# Fitting a nanobody to LptC

A tyrosine sits on a beta strand of LptC, offering a ring to lean against and a hydroxyl for hydrogen bonding. Nearby lie methionines, other strand residues and charged loops. This site, on the LPS export ABC transporter periplasmic protein LptC from Bacteroidota, was the target for a nanobody.

Target sequence (possibly one domain): MKIKIILTMLSFAVLIACNTKDNRSFVPGIYINNTSGNYSIADDTLNIQASVGNRFTIERKTGFNLIRNGKKEKREHETESWNAILDEKIGVLTETKRGKSLIFYPDSNMLMIGKRVYKKLN

Starting nanobody: EVQLVESGGGLVQPGGSLRLSCTASGMKSRFLNIGWYRQAPGNQRELAATIFHKGRTKYADSVKGRFTISRDKNTVYLQMNSLKPEDTAVYYCHLVLLRSPYEADDYWGQGTQVTVSS

All structures and binding effects here are model predictions, not experimental results. Numbering is sequential along each chain and follows no antibody scheme. Each round mutated the reference, meaning the best design so far, and was compared with it.

## Round 1: L32H and E103R

The nanobody's Leu32, in CDR1, rested against target Tyr105 and Met110, while Glu103, in CDR3, touched target Lys115. The mutations were predicted to weaken binding.

His32 kept both neighbours and hydrogen-bonded to target Ser108, but Arg103 put positive charge near Lys115, probably causing repulsion. The nanobody also lost Asn33's hydrogen bond to target Tyr105 and Leu98's contact with target Val117.

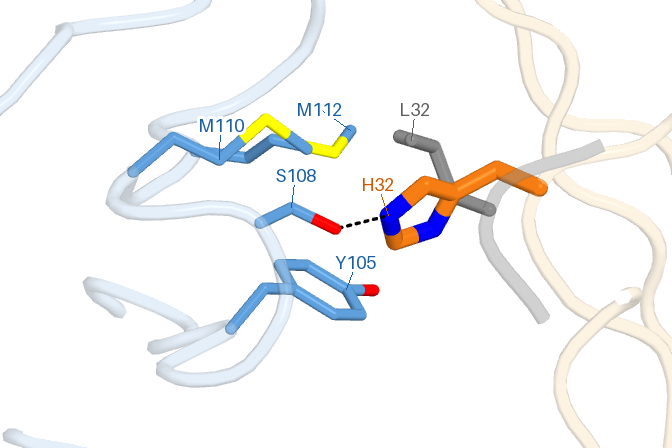
L32H beside target Tyr105, Ser108, Met110 and Met112, with the old side chain gray, the new one orange and target residues blue. Here and below, any dashes link polar atoms that lie close in one sampled model; some don't hold up in repeat predictions, and the text doesn't count them.

## Round 2: F52L and Y102L

Phe52, in CDR2, leaned on target Tyr105. Tyr102, in CDR3, lay against target Asn33, Asn34 and Lys119, its backbone hydrogen-bonding to Asn33 and Val117. Predicted binding weakened sharply.

The model could not place this variant reliably. Leucine is hydrophobic, but may not replace a flat ring's broad surface.

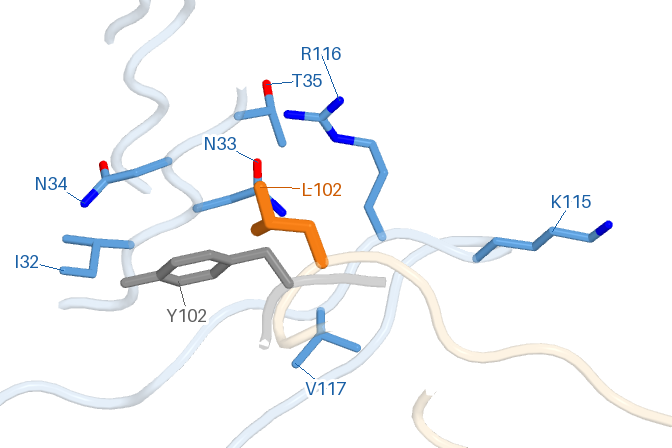
Y102L overlaid on the reference pose, near target Asn33, Asn34 and Val117.

## Round 3: K58Y and A104V

Lys58, in CDR2, touched target Ile90 and hydrogen-bonded to its backbone. Ala104, in CDR3, met target Met112 and paired backbones with Lys115. This pair was predicted to weaken binding greatly.

No dependable pose emerged. Added bulk at either position may have crowded the interface.

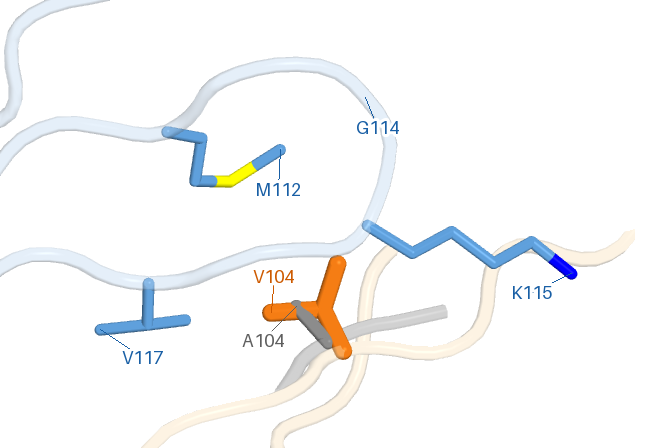
A104V near target Met112, Lys115 and Val117.

## Round 4: N33I and Y102D

The nanobody's Asn33, in CDR1, touched and hydrogen-bonded to target Tyr105, and Tyr102 covered the target's Asn33 and Asn34. Weaker binding was predicted.

The pose was uncertain. Isoleucine's side chain cannot hydrogen-bond and aspartate offers little packing surface, so either could be responsible.

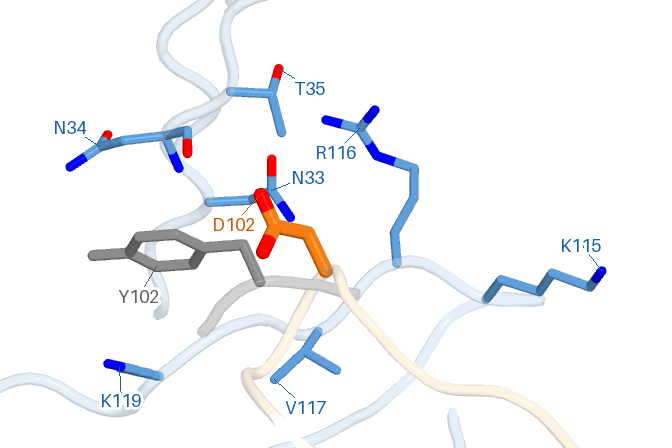
Y102D overlaid on the reference pose, near target Asn33, Asn34 and Lys119.

## Round 5: R56T and Y102H

Arg56, in CDR2, formed a salt bridge with target Asp107, while Tyr102 lay along the target's strands. The prediction was for much weaker binding.

The complex could not be modelled with confidence. Threonine cannot form that bridge, and histidine's smaller, more polar ring may be a poor substitute for tyrosine's.

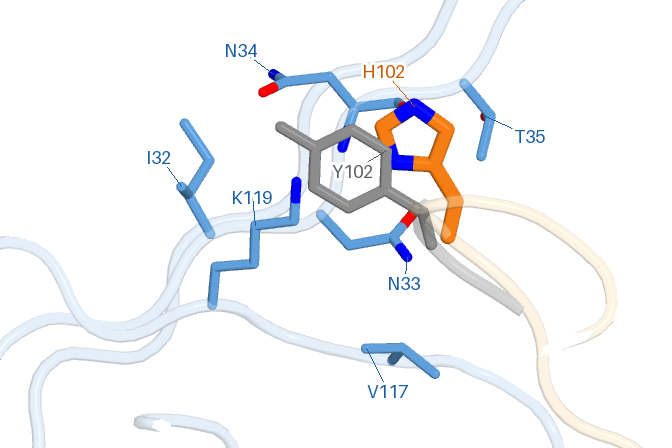
Y102H near target Asn33, Asn34, Val117 and Lys119.

## Round 6: V96Y and D105E

In CDR3, Val96 touched target Met112 and Asp105 formed a salt bridge with target Lys115. These mutations were predicted to weaken binding severely.

No trustworthy arrangement was found. Glutamate preserves the charge, so tyrosine's bulk is a plausible culprit, though the longer acid might also fit badly.

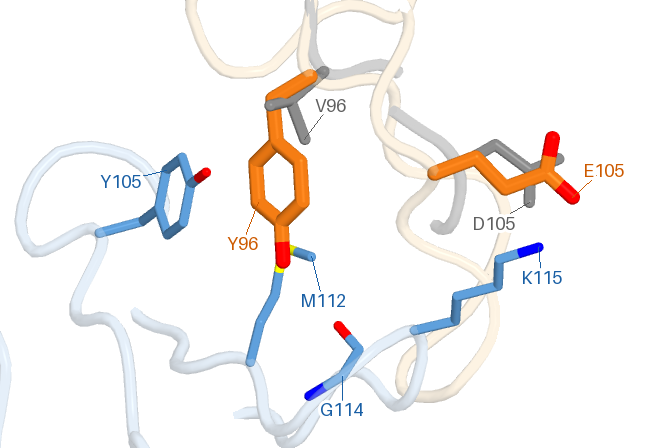
D105E and V96Y overlaid on the reference pose, near target Tyr105, Met112 and Lys115.

## Round 7: L32Y and R56L

Leu32 sat against target Tyr105 and Met110, and Arg56 paired with target Asp107. Binding was predicted to weaken substantially.

The nanobody's placement was unclear. Leucine removed the aspartate's charged partner, and tyrosine may have been too large for position 32.

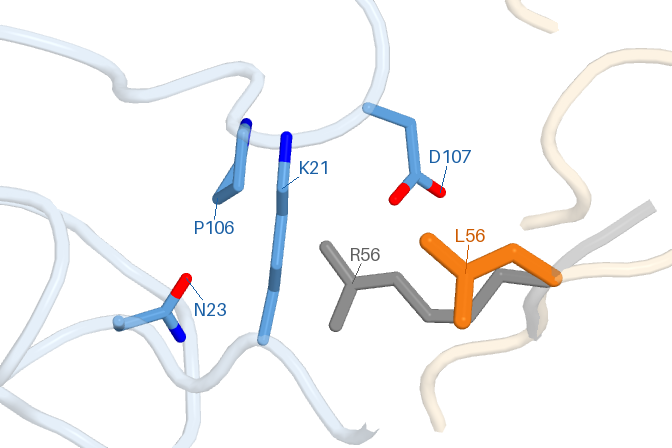
R56L overlaid on the reference pose, near target Pro106 and Asp107.

## Round 8: N33S and Y102W

The nanobody's Asn33 hydrogen-bonded to target Tyr105, and Tyr102 contacted target Asn33, Asn34 and Lys119. Predicted binding was essentially unchanged, and the reference stayed.

Ser33 only grazed Tyr105. Trp102 kept the tyrosine's contacts, reached target Ile32 and hydrogen-bonded to the backbone of Asn34. A gain at one position may have offset a loss at the other.

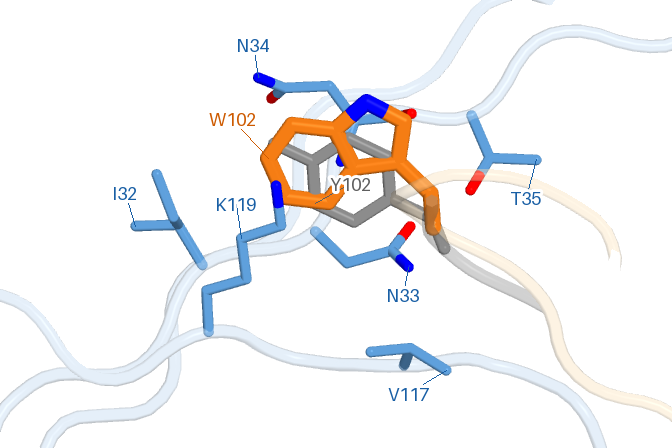
Y102W near target Ile32, Asn33, Asn34 and Lys119.

## Round 9: P101I and Y102H

Pro101, in CDR3, just brushed target Val117 and Lys119, beside the more extensively engaged Tyr102. The model predicted far weaker binding.

It offered no reliable pose. Histidine was again a suspect, although isoleucine could also have disturbed the loop.

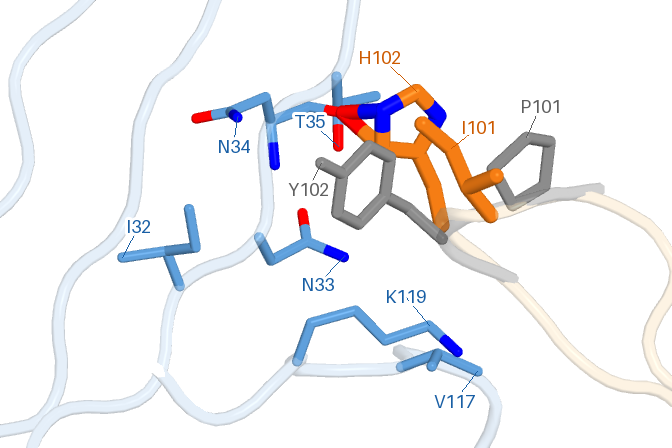
Y102H and P101I near target Asn33, Val117 and Lys119.

## Round 10: F52S and Y102V

Phe52 met target Tyr105, and Tyr102 met target Asn33, Asn34 and Lys119. Replacing both rings was predicted to weaken binding heavily.

The docking was unresolved, perhaps because the small replacements left too little contact surface.

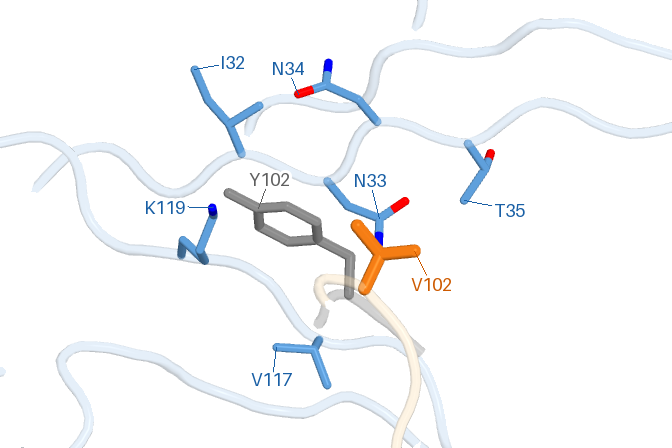
Y102V near target Asn33, Asn34, Val117 and Lys119.

## Round 11: K58I and Y102F

Lys58 touched target Ile90 and bonded to its backbone, while Tyr102 lay over target Asn33 and Asn34. The pair was predicted to strengthen binding and became the reference.

Ile58 gave up the hydrogen bond but stayed against Ile90, a plausible hydrophobic match. Phe102 preserved the tyrosine's contacts, suggesting that the hydroxyl was dispensable. Arg56 no longer packed against target Asp107. Neither mutation can be credited alone.

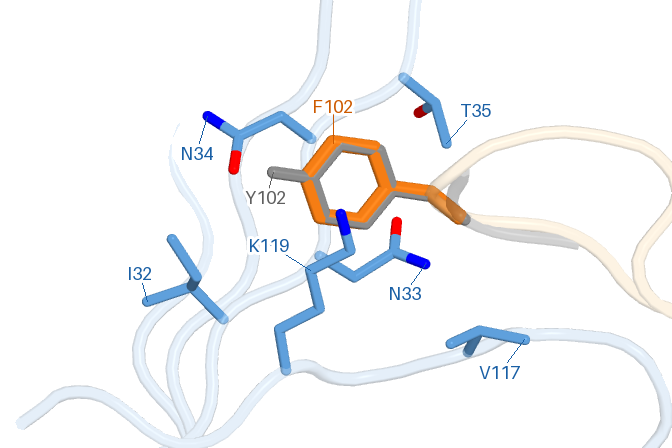
Y102F near target Asn33, Asn34, Val117 and Lys119.

## Round 12: F52S and D105S

Phe52 rested against target Tyr105, and the nanobody's Asp105 paired with target Lys115. A large weakening of binding was predicted.

The model settled on no convincing pose. Losing both a ring contact and a salt bridge probably left too little anchoring.

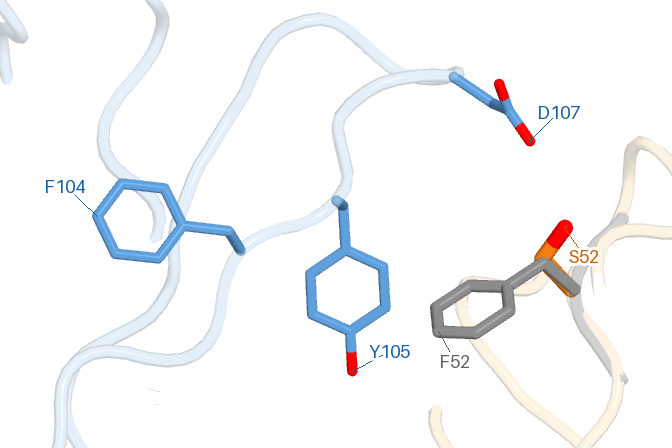
F52S overlaid on the reference pose, near target Phe104, Tyr105 and Asp107.

## Round 13: I58L and F102Q

Ile58 touched target Ile90, and Phe102 covered target Asn33, Asn34 and Lys119. The mutations were predicted to weaken binding.

The pose shifted, and Glu103 gained contact with target Lys115. Leu58 still met Ile90. Gln102 kept its backbone hydrogen bonds but traded the ring's packing partners for target Thr35, suggesting that those bonds cannot substitute for the ring.

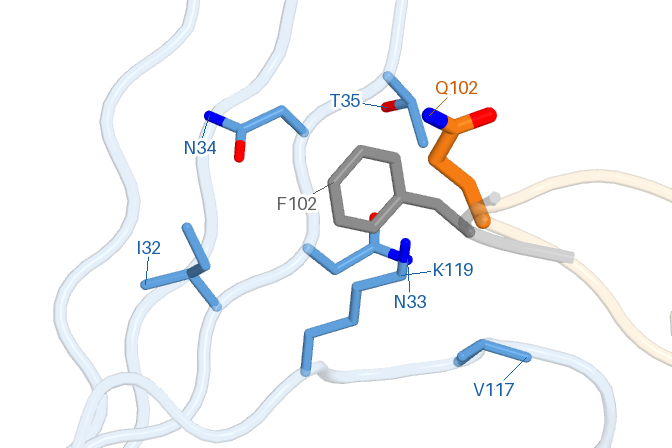
F102Q near target Asn33, Asn34, Thr35 and Val117.

## Round 14: L98V and F102G

Leu98, in CDR3, contacted target Val117, whose backbone paired with that of Phe102. Predicted binding became much weaker.

No well-defined complex resulted. Valine has less reach, and glycine removes the ring while adding flexibility, which may have loosened CDR3.

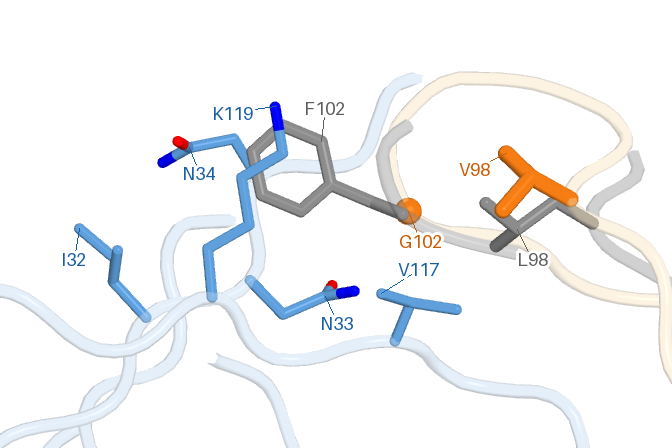
F102G and L98V near target Asn33, Val117 and Lys119.

## Round 15: S29F and P101E

Ser29, in CDR1, had no consistent target contact, and Pro101 only skimmed target Val117 and Lys119. These mutations were predicted to strengthen binding, and both were carried forward.

Glu101 lay against Lys119 and formed a salt bridge with it, while Leu98 gained contact with target Met110. The charge pair is the likelier explanation, since Phe29 found no steady partner, but an indirect contribution remains possible.

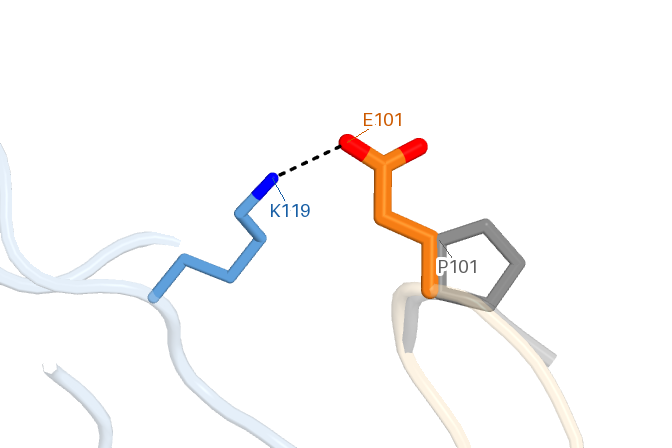
P101E beside target Lys119.

## Round 16: F52S and H53N

Phe52 leaned on target Tyr105, while its CDR2 neighbour His53 made no lasting contact. The pair was predicted to weaken binding greatly.

Ser52 hydrogen-bonded to target Asp107, and Asn53 grazed Asp107 and Ser108. The nanobody's Lys54 and Arg56 also packed against Asp107, and its Leu47 against target Ile90. These gains apparently could not make up for losing the ring and the hydrogen bond from nanobody Asn33 to Tyr105.

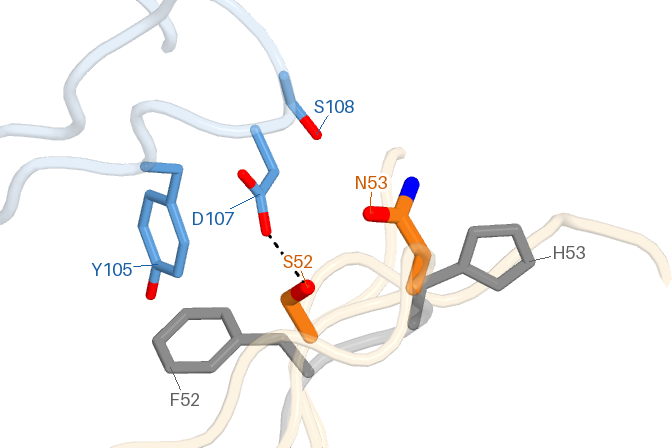
F52S and H53N near target Tyr105, Asp107 and Ser108.

## Round 17: F52S and D105S

The round 12 pair was applied to the newer reference, replacing the residues that met target Tyr105 and Lys115. Far weaker binding was again predicted.

In a shifted pose, Ser52 bonded to target Asp107 and Ser105 had no steady partner. The nanobody lost Leu32's contact and Asn33's hydrogen bond with target Tyr105, plus Arg56's salt bridge. Phe52 may help hold this whole cluster in place.

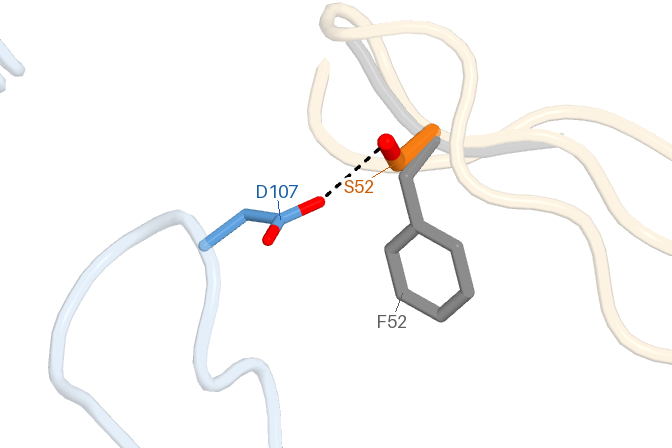
F52S near target Asp107, with the old nanobody overlaid on the new pose.

## Round 18: I58T and E101D

Ile58 sat against target Ile90, and Glu101 paired with target Lys119. Binding was predicted to weaken.

Thr58 and Asp101 kept those interactions, so the contacts do not explain the result. Threonine's polarity or aspartate's shorter reach might matter.

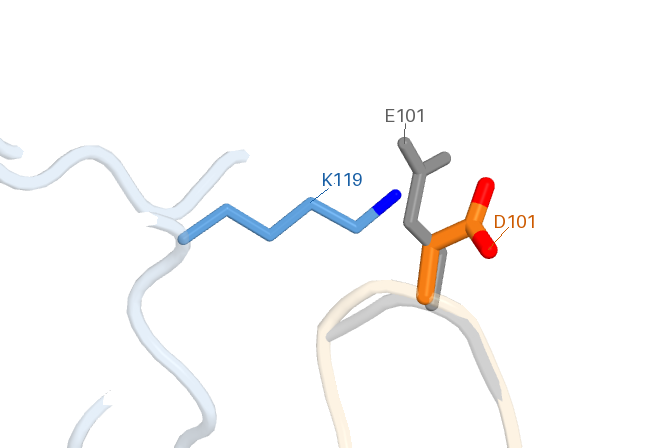
E101D beside target Lys119.

## Round 19: F52L and D106Y

Phe52 touched target Tyr105, and Asp106, in CDR3, lightly brushed target Lys115. The prediction was a steep weakening of binding.

The pose could not be pinned down. Losing the ring was a likely factor, though removing an acid near Lys115 may have contributed.

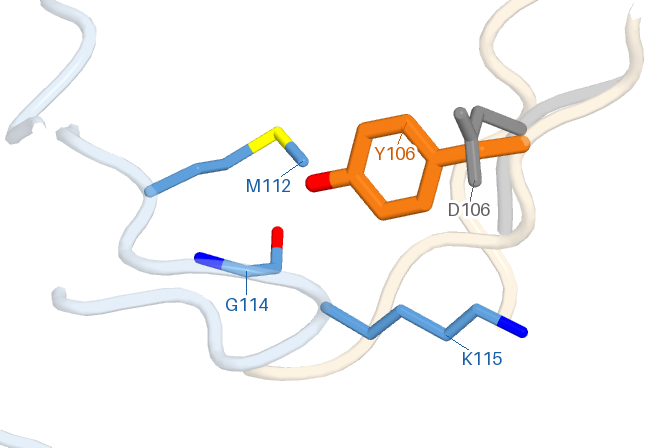
D106Y overlaid on the reference pose, near target Met112, Gly114 and Lys115.

## The best design

The round 15 design, carrying S29F, K58I, P101E and Y102F, was the best overall. It was predicted to bind far more strongly than the start, with moderate confidence in the modelled interface.

Final nanobody: EVQLVESGGGLVQPGGSLRLSCTASGMKFRFLNIGWYRQAPGNQRELAATIFHKGRTIYADSVKGRFTISRDKNTVYLQMNSLKPEDTAVYYCHLVLLRSEFEADDYWGQGTQVTVSS

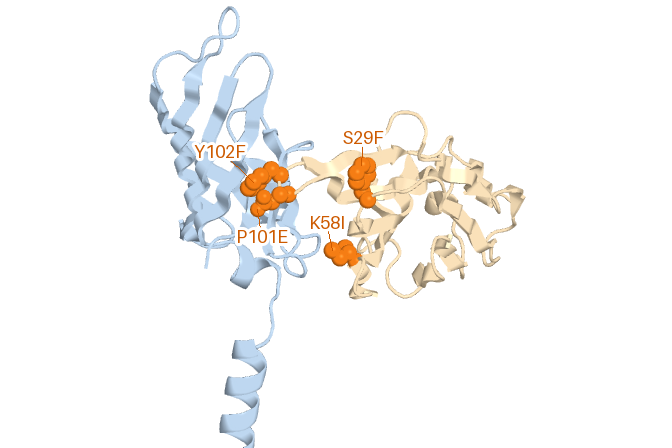
The final complex, with the target pale blue, the nanobody pale orange and side chains that differ from the start as orange spheres.

## What this target wants

Because mutations came in pairs, preferences at single positions remain inferences. The predictions favor surrounding target Tyr105 with the nanobody's Leu32, hydrogen-bonding Asn33 and aromatic Phe52. Every variant lacking Phe52 fared much worse.

At nanobody position 102, they favor a large, mostly nonpolar ring over target Ile32, Asn33 and Asn34, with the backbone bonded to Asn33 and Val117. Phenylalanine, tyrosine and tryptophan all appeared compatible. Modest hydrophobic side chains suited the other nonpolar contacts: Val96 and Ala104 at target Met112, Leu98 at target Met110 and Val117, and Ile58 at target Ile90.

The predictions also favor opposite charges, with nanobody Glu101, Asp105 and framework Asp61 facing target Lys119, Lys115 and Lys89 respectively, and nanobody Arg56 facing target Asp107. They argue against positive charge near Lys115, extra bulk near Met112, uncharged replacements for Arg56, and small, polar or aliphatic substitutes for the rings at 52 and 102.